# Editing a minibinder against octanoyltransferase

The target is octanoyltransferase from Candidatus Marinimicrobia.

Target sequence: MKTLTLWTPGLVEYGKAWDAQKQIHALRREGKIGDTLILLEHPHVYTIGRHGDRSNILFDEEMLREKGISVYHIDRGGDVTYHGPGQLVGYPIFHYKNLGFSTRRFVHSIEEVVIITLARFGLTAKRDPLYPGVWVGLNKICAIGLRVIDGVSMHGFALNLRTDPAYFGGIIACGIQNRGVTSMEKEIEKQGNPLPDQKTVISELTTTFKKVYGFHRIQSFSDTSSVPGLS

Starting binder: MVELYKYAIKMYLKDPKIPYSVLKDMVYHVDYEDDDEELEKLEKKLKIILENFKKGGYTEEEFEKKLKEFLKELEEYEKKKEKQ

Co-folded model of the target and the binder:
């Protein structure tokens, strides 16, 4: 019986969510808890991955303070990215090798979950052969960056529901020319259709995670004190 | 991880017009740690190859040669793991 633990705490400060990821990741590595998916939002933050550089954040300290943007140097793969209100962030803390995935196939499967989910809202999205993430045309709608220790992932993906694109203007994304950023709001608006609320997107994401990874049951929590692996 | 490294290297070798920053991101969007010492040595070697190219220590031809040689090492590692 494979159970997915789902934690949906709402808006959480980046540092607190990172501490939670580390606790859950350690216990998953030890085999003390099952696979966990965190779906949440963060207040405005730029994160600098292990291969990133502060110089890829274009705003100086004064501008960061004025805009209310925190900065974290973190252990994620990749360079700089943005999180903020309107972006649904997902952290699959999975022992993906036990699920039968190579690392490359696991990244591919996260992209697949997002592509399937977006299709349910009428959006045709795809992978790019060179650029990780999920794309609508030449515009990234979902970023992906991971850290893996002993076959257990942390960090994950960031899906733009109604993300303010101006905050991406404060960072240099890895040397990408003729590529942009988009959101579900922007793409669905082009179709004249109503934008689904976040709860609906979470529900479809969760259903798709269940199918793609073969989970038999989902055990959901919104309160931190009840989540397995957190104290 | 070997699959991801091989994919990135093969894509670059097909089209060396791909900017270094794109190749770097293809290699590093997953940060990976395992207690496999042989893989760890391969990962350190790849890092050195990439850094030397960035610093201007290789011509384009030398870099491509280094990547082709490294690709063979990755394939040898895979063969060893298949037999274990």
């Amino acid at each position: 019986m494979k159970t997915l633990t789902l934690w949906t705490p709402g808006l959480v400060e980046y540092g607190k969510a990172w501490d939670a990821q580390k606790q859950i990741h350690a216990l998953r590595r030890e085999g003390k808890i099952g696979d966990t998916l965190i779906l949440l939002e963060h207040p405005h933050v730029y994160t600098i991955g292990r291969h990133g550089d502060r110089s890829n954040i274009l705003f100086d300290e004064e501008m960061l303070r004025e805009k209310g943007i925190s900065v974290y140097h973190i252990d994620r793969g990749g360079d700089v990215t943005y999180h903020g209100p309107g972006q649904l962030v997902g952290y699959p803390i999975f022992h993906y090798k036990n699920l039968g995935f190579s690392t490359r196939r696991f990244v591919h499967s996260i992209e697949e979950v997002v592509i399937i989910t977006l299709a349910r809202f009428g959006l045709t999205a795809k992978r790019d052969p060179l650029y990780p993430g999920v794309w609508v045309g030449l515009n990234k709608i979902c970023a992906i960056g991971l850290r893996v220790i002993d076959g257990v992932s942390m960090h994950g993906f960031a899906l733009n529901l109604r993300t303010d694109p101006a905050y991406f203007g404060g960072i240099i994304a890895c040397g990408i020319q003729n590529r942009g950023v988009t959101s579900m709001e922007k793409e669905i608006e082009k179709q004249g259709n109503p934008l689904p609320d976040q709860k609906t997107v979470i529900s479809e994401l969760t259903t798709t995670f269940k199918k793609v990874y073969g989970f038999h049951r989902i055990q959901s929590f919104s309160d931190t004190s009840s989540v397995p692996g957190l104290s | 991880m070997v699959e991801l490294y091989k994919y990135a290297i093969k894509m670059y070798l097909k089209d060396p017009k791909i900017p270094y920053s794109v190749l770097k991101d293809m290699v590093y969007h997953v940060d990976y740690e395992d207690d496999d010492e042989e893989l760890e040595k391969l990962e350190k070697k790849l890092k050195i190859i990439l850094e030397n190219f960035k610093k201007g220590g290789y011509t384009e031809e030398e870099f491509e040669k280094k990547l082709k040689e490294f690709l063979k090492e990755l394939e040898e590692y895979e063969k060893k793991k298949e037999k274990q």

All structures and binding outcomes here are computed predictions, so experiments might show something different.

## The strand and its flanking residues

The first trial, Val30→Lys in the binder's strand, gives a far weaker predicted binder. Valine rests against target Leu146, whereas the lysine variant cannot be placed reliably. Burying a charge on this greasy surface is probably costly. The starting design remains the current lead.

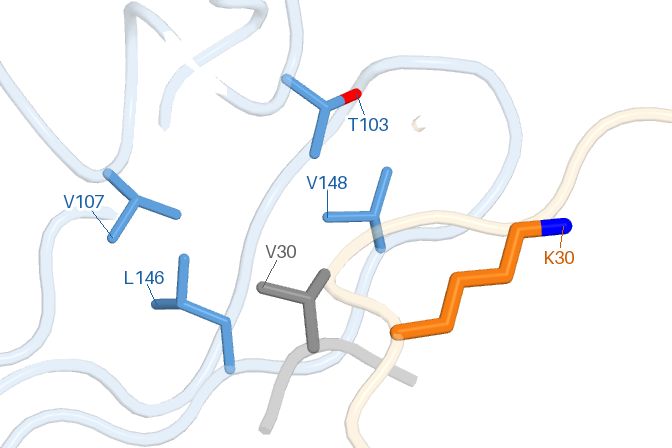
Val30→Lys laid onto the earlier pose near target Leu146 and Val148, with the old side chain gray, the new one orange and target residues blue. Here and below, any dashes link polar atoms that lie close in one sampled model; the text goes by what most predictions agree on, which may be fewer bonds.

Together, Tyr28→Phe in helix 2 and the strand edits Asp31→Tyr and Tyr32→Leu are predicted to harm binding. Phe28 keeps tyrosine's contacts, but Leu32 loses a hydrogen bond to target Lys97. Tyr31 still touches target Arg50 and Arg147 but cannot replace aspartate's salt bridges to them, a plausible cause that this trial does not isolate. The edits are dropped.

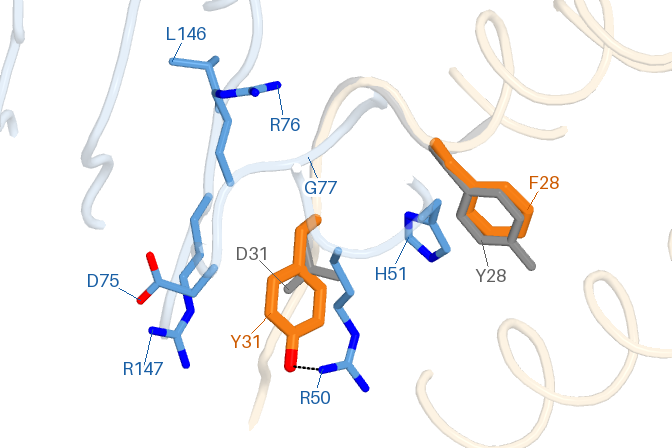
Asp31→Tyr and Tyr28→Phe with target Arg50, His51 and Arg147.

With Asp34→Glu and Asp35→Thr in the loop after the strand, the binder is modelled to associate about as readily as the current lead. Thr35 gains a hydrogen bond to target Asp150, but binder Glu33 loses its backbone bond there, and Glu34 still sets one negative charge beside another. Neither edit is kept.

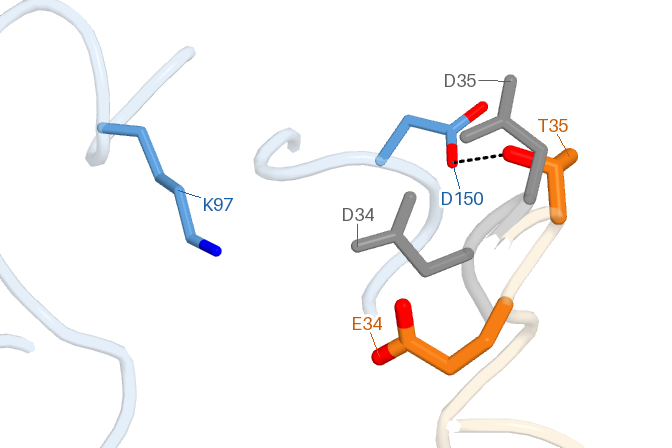
Asp34→Glu and Asp35→Thr with target Lys97 and Asp150.

## The faces of helices 1 and 2

Given Tyr7→Asp in helix 1, expected binding is essentially unaltered, so tyrosine stays. The ring lies against target Arg104 and Pro129, with a hydrogen bond to the latter's backbone. Aspartate trades these contacts for a salt bridge to Arg104, which may compensate.

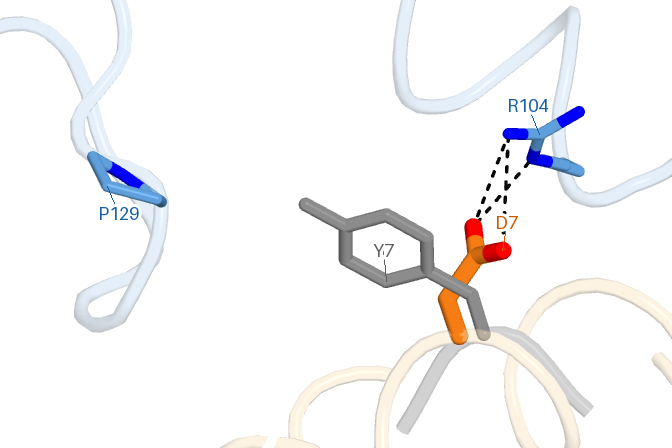
Tyr7→Asp with target Arg104 and Pro129.

The predicted interaction suffers with Lys24→Leu in helix 2. Lysine donates a hydrogen bond to the backbone of target His51. Leucine's side chain has no donor and finds no lasting contact, which likely explains the decline. Lysine is retained.

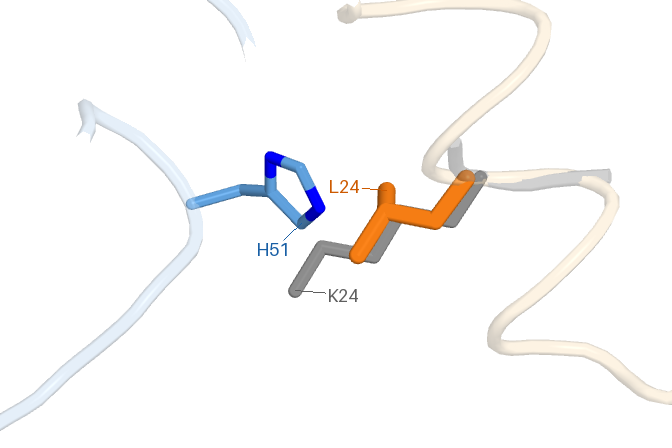
Lys24→Leu with target His51.

Met11→Val in helix 1 yields a roughly equal predicted binder and is not adopted. Methionine leans on target Leu130, while the shorter valine only grazes it, suggesting that this contact contributes little.

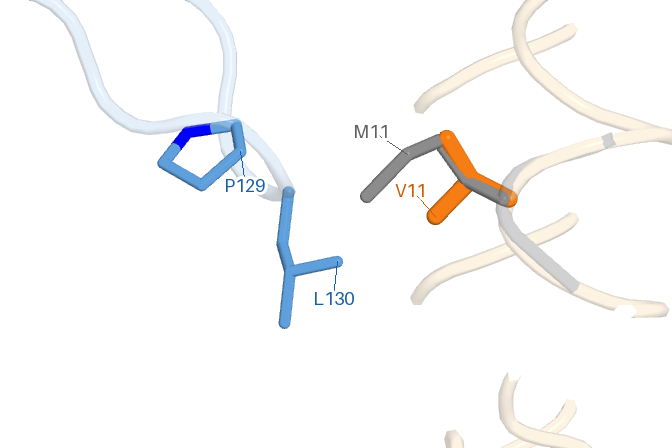
Met11→Val with target Pro129 and Leu130.

Applied to helix 2, Val22→Ala and Tyr28→Ser are predicted to be detrimental and are discarded. Ala22 still meets target Tyr131, and Ser28 keeps both the contact with target His51 and the backbone bond to target Gly78. Smaller side chains may bury less surface, but the contacts do not settle the cause.

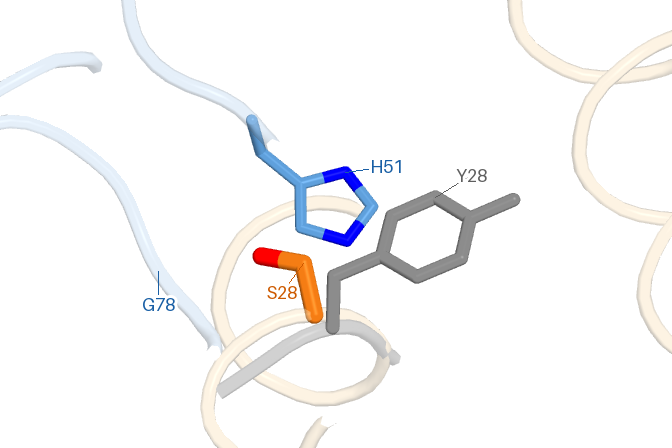
Tyr28→Ser with target His51 and Gly78.

With Leu4→Ile in helix 1, the binder is computed to associate more readily, and this variant becomes the current lead. Leucine hardly reaches target Arg104, whereas isoleucine sits against both it and target Thr103. The two side chains are isomers, so branching nearer the backbone seems simply to fit better.

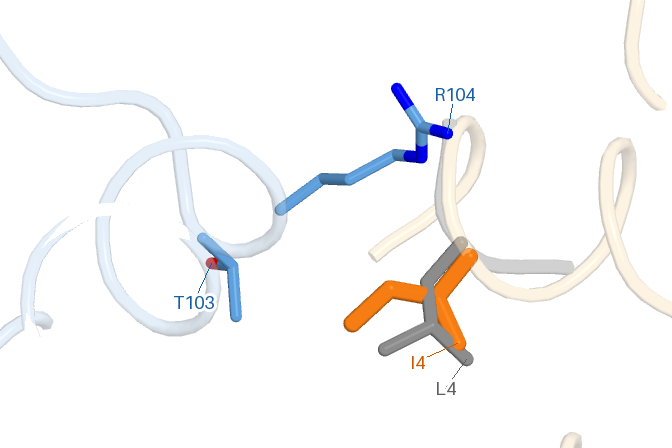
Leu4→Ile with target Thr103 and Arg104.

## Polar and aromatic contacts around the strand

Given Glu3→Asp, Asp25→Asn and Asp35→Ser, binding is expected to improve, and all three join the current lead. In helix 1, Asp3 keeps a hydrogen bond to target Ser102 and adds one to the backbone of target Arg104. In helix 2, Asn25 settles against target Gly175. In the loop, Ser35 replaces a like-charge pairing with hydrogen bonds to target Asp150. Each could help, but none can be credited alone.

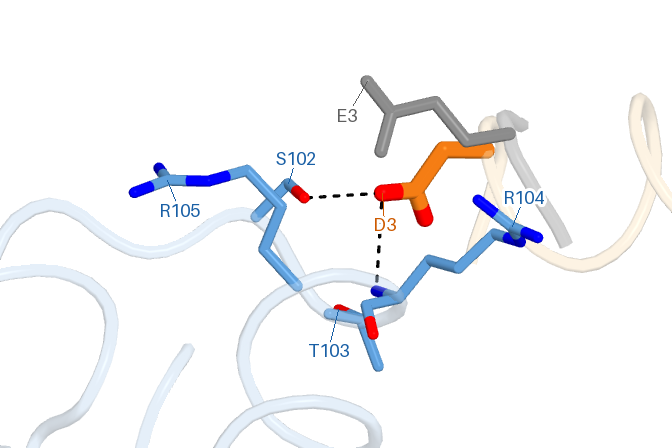
Glu3→Asp with target Ser102, Thr103 and Arg104.

The modelled interaction benefits from Tyr28→Phe with Tyr32→Ser, and both are carried forward. Phe28 preserves the contacts with target His51 and Gly78, while Ser32 gives up most of tyrosine's packing against target Thr103 and Val148. These contacts do not explain the gain. Still, Phe28 and the loss of Tyr32 are both tolerated here, which points further to Asp31→Tyr as the liability in the second trial.

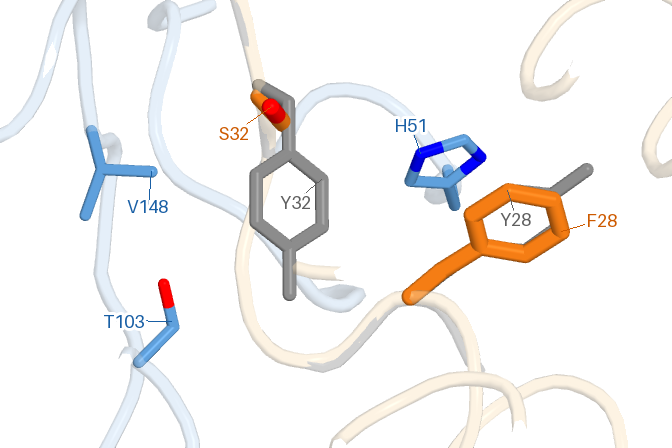
Tyr28→Phe and Tyr32→Ser with target His51, Thr103 and Val148.

Combining His29→Val, just before the strand, with Glu64→Gln in helix 4 gives a predicted binder about as effective as the current lead. Valine, like histidine, touches target Pro132 and pairs its backbone with target Leu146, a bond that needs no particular side chain. Binder position 64 has no stable target contact either way. Neither edit is kept.

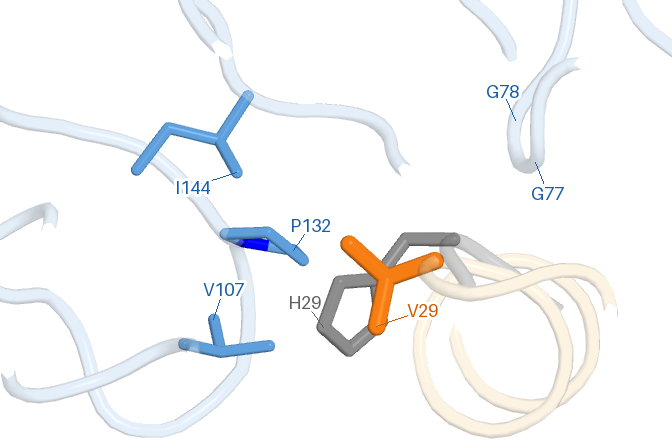
His29→Val with target Gly78, Pro132 and Ile144.

## The periphery: helices 3 and 4

Lys47→Glu in helix 3 is predicted to be neutral and is set aside. Lysine has no persistent partner on the target, and glutamate only brushes target His51, probably too lightly for the charge reversal to matter.

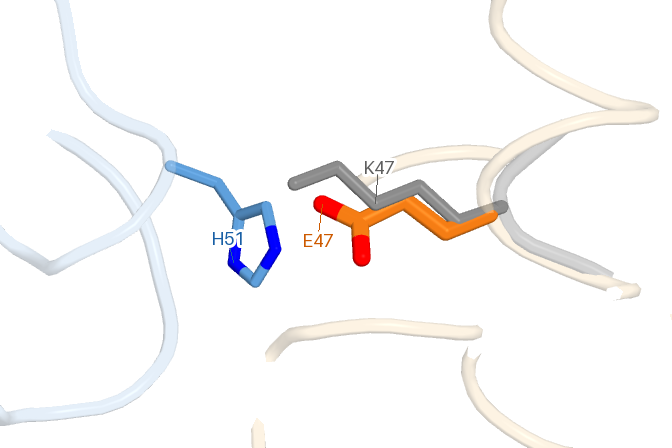
Lys47→Glu with target His51.

Carrying Glu64→Gln alone, the binder is modelled to associate about as readily as the current lead, which stays in place. Neither side chain engages the target steadily. This suggests that His29→Val is also neutral, rather than masked by an opposing edit.

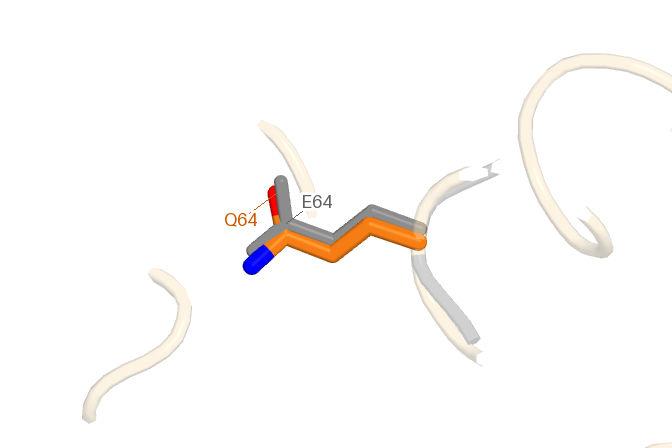
Glu64→Gln, with no target residue close enough to draw.

## The helical contacts and the end of the strand

Given Ile4→Thr in helix 1 and Glu33→Met in the strand, expected binding is greatly diminished, and both edits are rejected. Thr4 only skims target Thr103 and Arg104, where isoleucine fits closely. Met33 keeps the backbone bonds to target Val148 and Asp150 but forfeits the salt bridge to target Arg147. Either loss, or both, could be responsible.

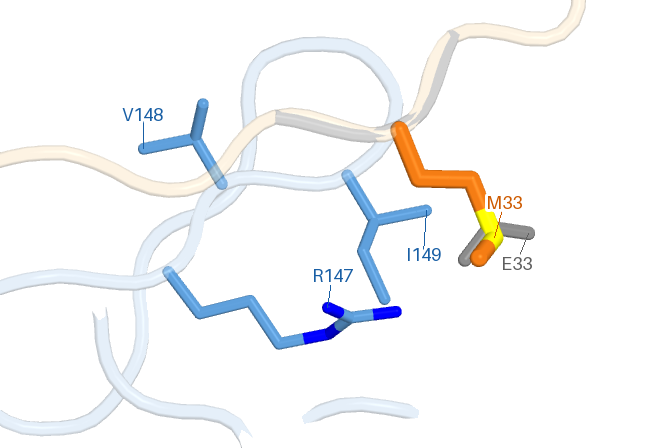
Glu33→Met with target Arg147, Val148 and Ile149.

The predicted interaction suffers with Ser21→Asn in helix 2, so serine stays. Both side chains make only glancing contact with target Cys174 and Gly175, leaving the decline unexplained.

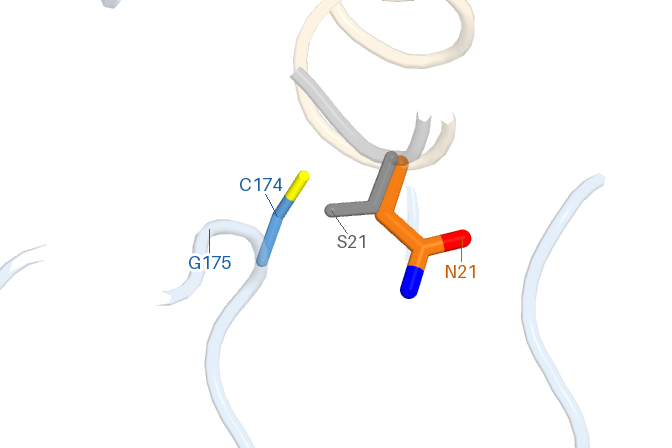
Ser21→Asn with target Cys174 and Gly175.

## The whole interface

The best design carries Glu3→Asp, Leu4→Ile, Asp25→Asn, Tyr28→Phe, Tyr32→Ser and Asp35→Ser. It is predicted to bind far better than the starting design, with a confidently modelled interface.

Final binder: MVDIYKYAIKMYLKDPKIPYSVLKNMVFHVDSEDSDEELEKLEKKLKIILENFKKGGYTEEEFEKKLKEFLKELEEYEKKKEKQ

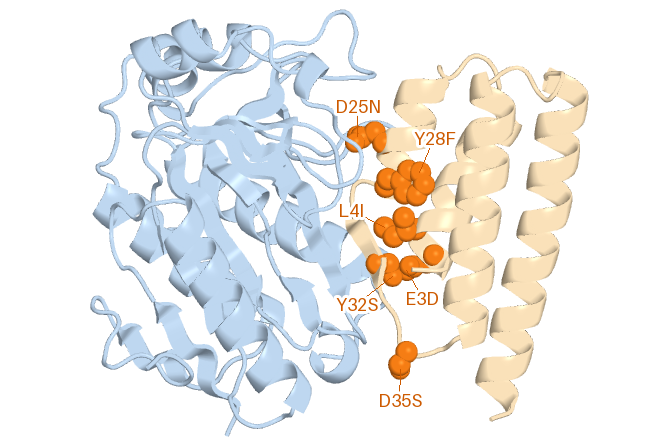
The final complex, with the target pale blue, the binder pale orange and the side chains that differ from the start as orange spheres.

The predictions favor a binder strand that pairs its backbone with target Leu146, Val148 and Asp150. Along it, they favor a nonpolar side chain at position 30 and, judging from combined edits, acids at 31 and 33 to meet target Arg50 and Arg147.

Around that strand, isoleucine suits binder position 4, against target Thr103 and Arg104. Lysine is preferred to leucine at 24, although it is not among the final design's steady contacts. Grouped edits also support an aromatic ring at 28 beside target His51, aspartate at 3, and small, uncharged polar residues at 25, 32 and 35. Binder positions 7, 11, 29, 34, 47 and 64 tolerate the replacements tried.

The predictions argue against lysine at 30 and asparagine at 21 and, less certainly, against removing the strand's acids, placing threonine at 4 or shrinking 22 and 28 together.